Scientist: What surface does this antibody Fv cover on its target, the dinitrogenase iron-molybdenum cofactor biosynthesis protein?

The target sequence is MRVCVPTTDDAGLDAELSEHFGRAPFYTIADTETDAVETVENESDHRGGTKLPPTFVADLDVDAVIVTDIGRRSATRFAQRDIEMYQASSGTVADLRDRFADGALHQLDVDDAHDHSHRGENHDH

The starting Fv is VH: QVQLQQPGAELVMPGASVKLSCKASGYTSTIAFMHWVKQRPGEGLEWIGEILTSSGFTNDNQKFKGKATLTVDKSSSTAYMQLSSLTSEDSAVYYCARVEAHRRKKPRNDYWGQGTSVTVSS VL: DIQMTQSPSSLSASLGGKVTITCKASQDVYNELAWYQHKPGKGPRLLIHYADFLQPGIPSRFSGSGSGRDYSFSISNLEPVDIATYYCLQEYDLNTFGAGTKLELK

Colleague: It covers helices and neighboring loops, with a basic stretch at R72, R73, R77 and R81, an acidic patch at D59, D61, D63 and D82, and nonpolar footholds at L52 and V110. Target residues have no prefix, while H: and L: mark the antibody's heavy and light chains, each numbered sequentially. The structures and binding effects are plausible, but all are computed rather than measured.

Scientist: What do H:I31T, H:F57Y and L:Y30W do together?

Colleague: Predicted binding is stronger, and all three are carried forward. H:Y57 keeps the ring's contacts with R72 and T76 and also reaches V110. L:W30 still rests against K51 but gives up a hydrogen bond to T50, and H:T31 only grazes A79, as isoleucine does. Broader aromatic packing may help, though no change is isolated.

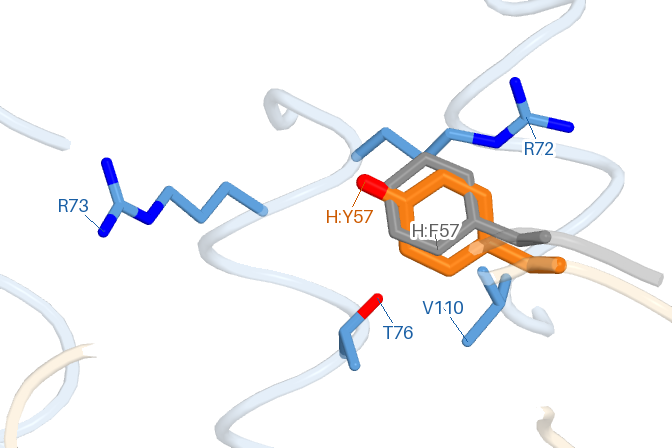
H:F57Y is shown near R72, T76 and V110, with the old side chain gray, the new one orange and target residues blue. In every panel, a dashed line is a polar contact in that particular model; the description keeps to bonds found in a majority of the models.

Scientist: How about H:R103D with L:E32Y?

Colleague: Predicted binding is about the same, so neither is kept. Aspartate loses H:R103's salt bridge to D63 and sits near the similarly charged D61. L:Y32 replaces a salt bridge to R81 with hydrogen bonds to D59 and R81, while H:R104 gains a salt bridge to D61. Gains and losses may cancel.

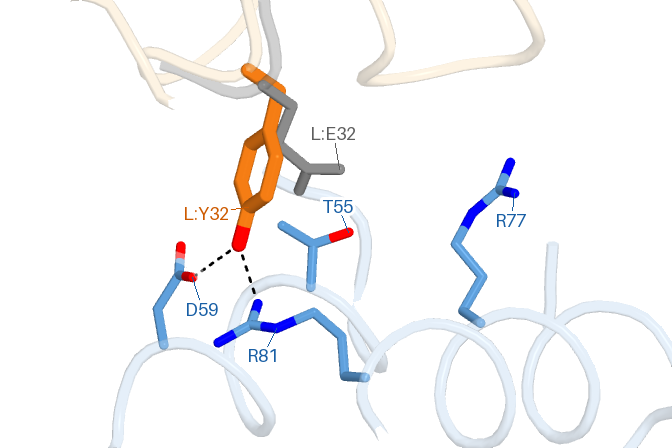
L:E32Y is shown with T55, D59, R77 and R81.

Scientist: And H:H102D, L:Y92I and L:D93W?

Colleague: They make predicted binding much weaker. H:D102 adds a salt bridge to R81, but L:I92 loses tyrosine's hydrogen bonds to the T50 and L52 backbone, and L:W93 trades a salt bridge to R73 for packing. Those lost polar contacts may outweigh the gains.

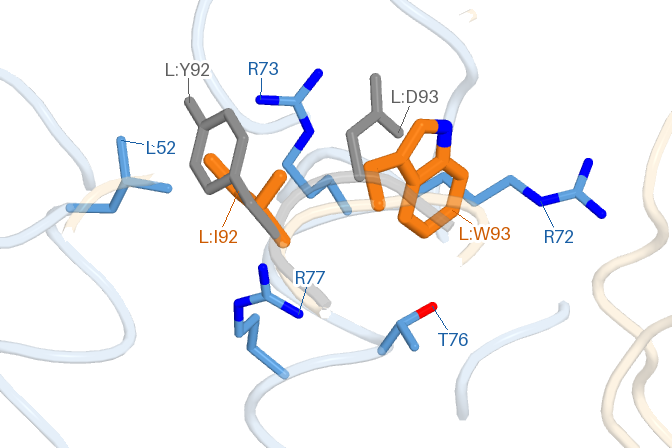
L:Y92I and L:D93W appear near L52, R73 and R77, with the old binder laid onto the new pose.

Scientist: What happens with H:Y57E and L:W30Y?

Colleague: Predicted binding is far weaker. The changes remove the ring lying against R72, T76 and V110 and shrink the one against K51. No reliable pose emerges, so the new contacts are unknown.

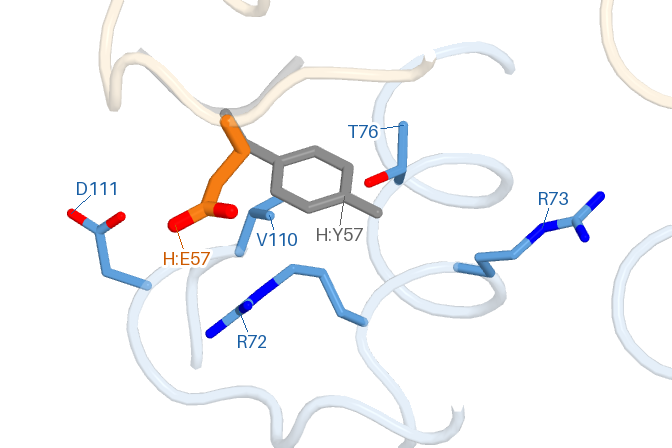
H:Y57E is shown with R72, T76 and V110.

Scientist: What about H:A101H and H:R104S?

Colleague: This design also has much weaker predicted binding, and its placement is uncertain. In the best design so far, H:A101 sits against D82 and H:R104 forms a salt bridge with D59. Histidine may crowd the first site, and serine cannot supply the charge for the second.

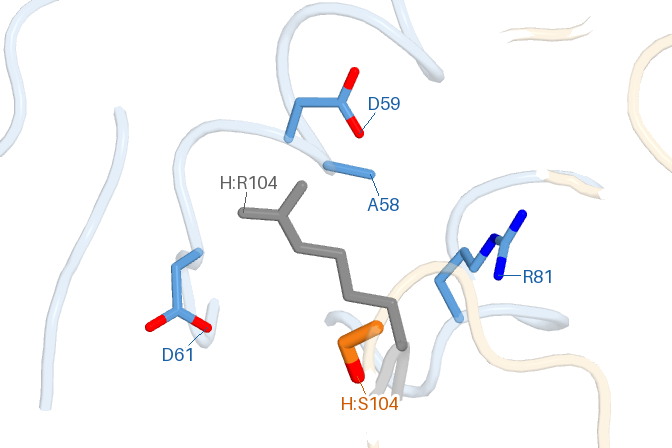
H:R104S appears near D59 and D61, with the variant laid onto the earlier design's pose.

Scientist: Suppose H:Y57E and H:R104S come with H:A101K?

Colleague: Again predicted binding is far weaker, with no dependable pose. Lysine could in principle pair with D82, but nothing suggests it makes up for losing the H:Y57 ring and the salt bridge to D59.

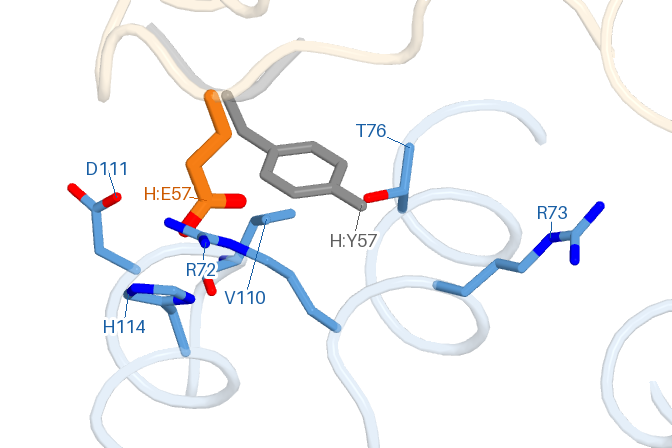
H:Y57E appears near R72, T76 and V110, with the variant laid onto the earlier design's pose.

Scientist: How do H:L52F and H:A101W fare?

Colleague: Much weaker binding is predicted. Both enlarge side chains that already touch the target, at V110 and D82 respectively. Crowding is a reasonable guess, but the pose is too uncertain to confirm it.

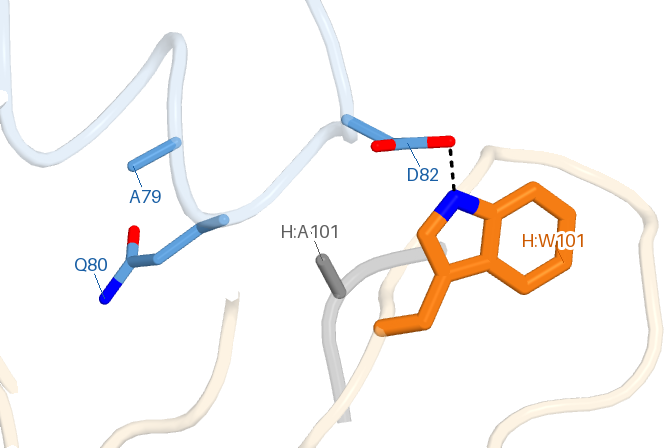
H:A101W is shown with A79, Q80 and D82.

Scientist: What about H:S55Q with H:Y57F?

Colleague: Predicted binding is stronger, making this the best design so far. Where serine only brushes D111, the longer H:Q55 lies against D109 and D111 and hydrogen-bonds to the backbone of V110 and D111. The restored H:F57 keeps R72 and V110 but loses T76, and H:E50's hydrogen bond to Q80 goes too. Glutamine's reach is a plausible explanation, although the two changes are not separated.

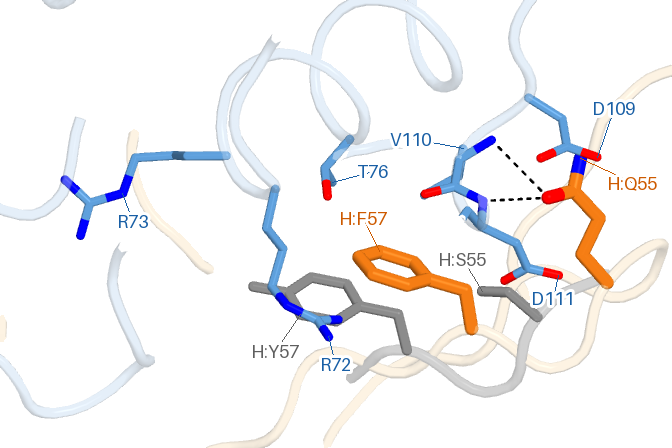
H:S55Q and H:Y57F are shown with R72, D109, V110 and D111.

Scientist: From there, what do H:H102R, L:W30Y and L:L94G do?

Colleague: They leave predicted binding much weaker. H:R102 keeps the backbone hydrogen bond with Q80, L:Y30 adds hydrogen bonds to T50 and K51, and neither L:L94 nor L:G94 steadily touches the target. These contacts do not explain so large a drop.

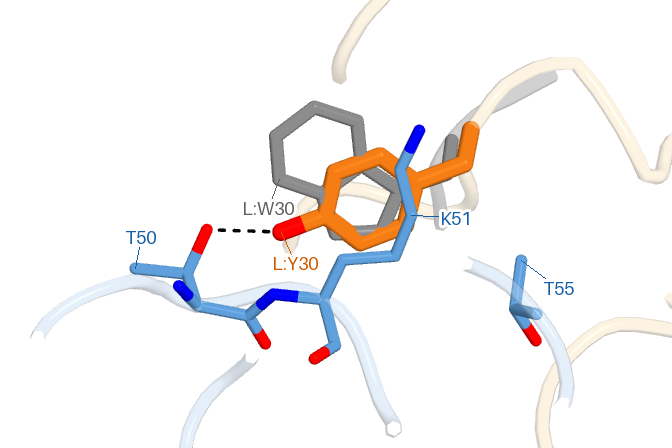
L:W30Y is shown with T50, K51 and T55.

Scientist: And H:R104G with L:W30Y?

Colleague: Predicted binding is weaker. Glycine gives up arginine's salt bridge, hydrogen bond and packing at D59, and neighboring H:R103 loses its salt bridge to D61. L:Y30 gains hydrogen bonds to T50, apparently not enough to offset the looser hold on the acidic patch.

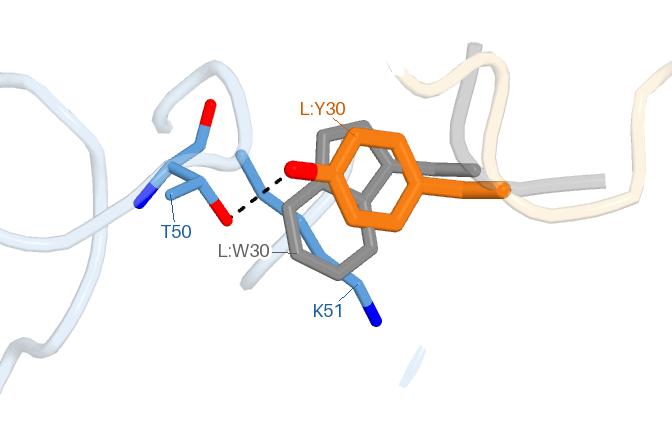
L:W30Y is shown beside T50 and K51.

Scientist: What follows from H:N59R and H:R103M?

Colleague: Far weaker predicted binding. H:R59 touches T76 without asparagine's hydrogen bond. Methionine loses H:R103's salt bridges to D61 and D63 and its hydrogen bonds to the R81 and D82 backbone. Those losses may matter, but the earlier design containing H:R103D holds level, so losing that arginine is not a sufficient explanation.

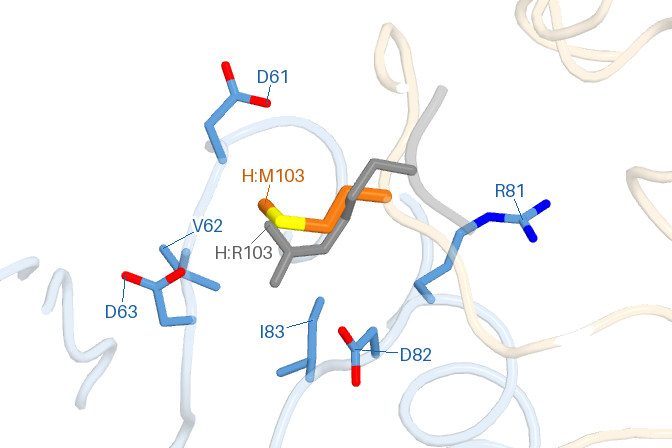
H:R103M is shown with D61, D63, R81 and D82.

Scientist: How about H:T31H and L:W30Y?

Colleague: Binding is predicted to be weaker. H:T31 rests against A79 in the best design so far, whereas histidine finds no lasting contact. L:Y30 again adds hydrogen bonds at T50 and K51. The cost could lie in the lost A79 contact, the smaller ring, or both.

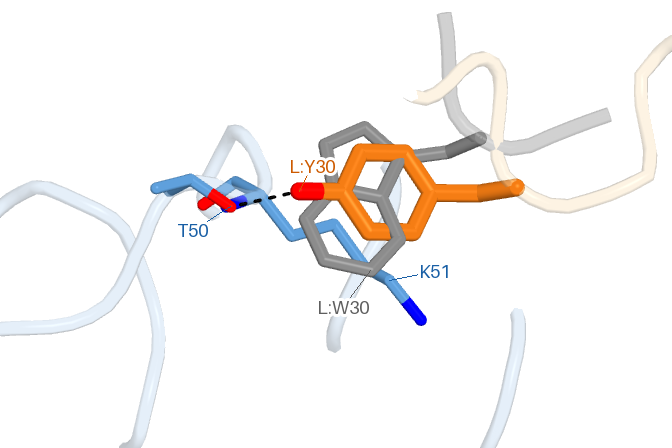
L:W30Y is drawn with T50 and K51.

Scientist: What do L:E32A and L:L94I give?

Colleague: Weaker predicted binding. Alanine removes an unfavorable charge near D59, but also L:E32's salt bridges to R77 and R81. L:I94, like leucine, makes no persistent contact, so the loss of polar contacts at L:E32 seems the likelier cause.

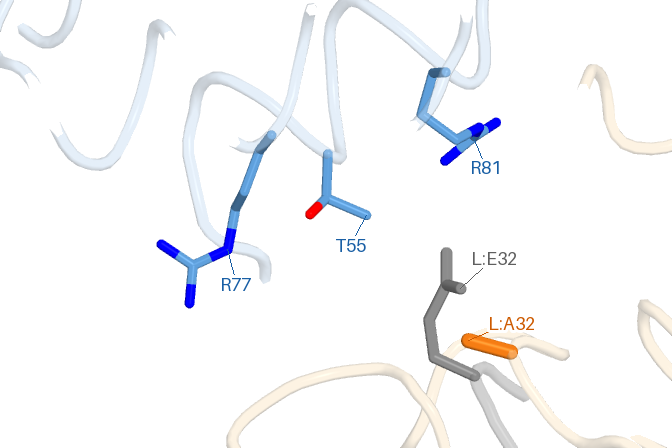
L:E32A is shown with T55, R77 and R81.

Scientist: And H:F33N, H:R103V and L:E32W?

Colleague: Predicted binding is much weaker, and the pose shifts. H:N33 hydrogen-bonds to Q80 but loses the ring's contacts with T76 and A79. H:V103 only skims R81 and D82, with no salt bridges to D61 or D63, and L:W32 leans on R81 without glutamate's charge pairing. Any of these could contribute.

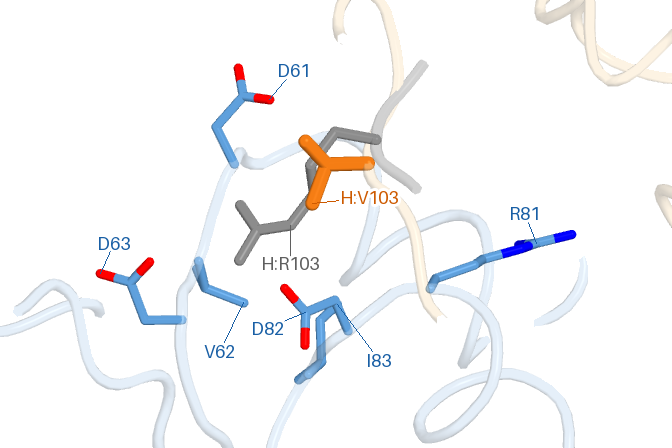
H:R103V is shown with D61, D63, R81 and D82.

Scientist: What about H:N59T, H:A101V and L:Y92R?

Colleague: Predicted binding is far weaker, with no trustworthy pose to inspect. The changes disturb H:N59's hydrogen bond to T76, H:A101's fit against D82, and L:Y92's packing against L52 and T55. Arginine near R77 might also be repelled.

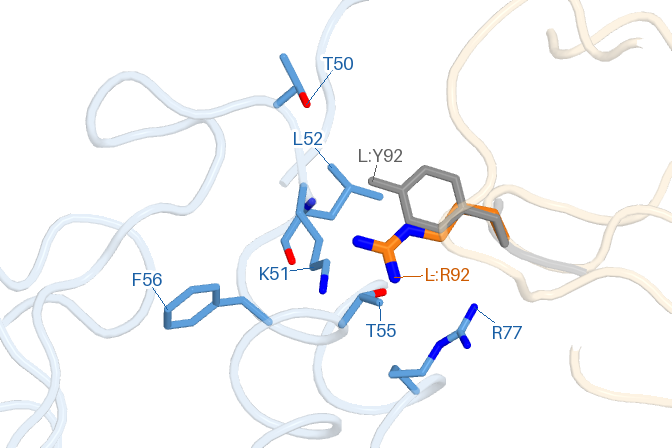
L:Y92R appears near L52, T55 and R77, with the variant laid onto the earlier design's pose.

Scientist: Which design is best overall?

Colleague: The one carrying H:I31T, H:S55Q and L:Y30W, with H:F57 back as at the start. Its predicted binding is much stronger than the starting design's, and its interface is modelled with moderate confidence.

Its sequence is VH: QVQLQQPGAELVMPGASVKLSCKASGYTSTTAFMHWVKQRPGEGLEWIGEILTSQGFTNDNQKFKGKATLTVDKSSSTAYMQLSSLTSEDSAVYYCARVEAHRRKKPRNDYWGQGTSVTVSS VL: DIQMTQSPSSLSASLGGKVTITCKASQDVWNELAWYQHKPGKGPRLLIHYADFLQPGIPSRFSGSGSGRDYSFSISNLEPVDIATYYCLQEYDLNTFGAGTKLELK

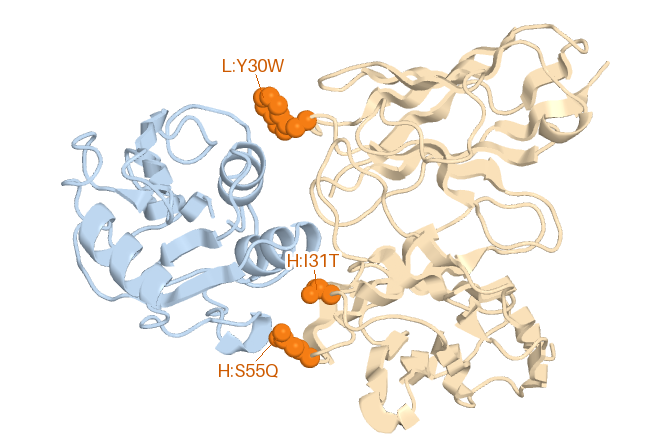
The whole final complex is shown with the target pale blue, the binder pale orange and side chains that differ from the start as orange spheres.

Scientist: So what does this target want from a binder?

Colleague: The predictions favor aromatic rings at H:F33 against T76, A79 and Q80, at H:F57 against R72 and V110, at L:W30 against T50 and K51, and at L:Y92 against L52 and T55. They favor matching charges, with H:R103 and H:R104 facing the acidic patch and L:E32 and L:D93 facing the target's arginines, although H:R103D with L:E32Y is tolerated. Neutral polar side chains complete the interface: H:Q55 reaches the V110 and D111 backbone, H:N59 bonds to T76, and the small H:T31 meets A79.

They disfavor designs that enlarge H:A101, put glutamate in place of the H:F57 ring, strip away the H:R104 side chain, replace L:Y92, or return L:W30 to tyrosine despite its extra hydrogen bonds. Because every design combines changes, each single-position preference remains an inference.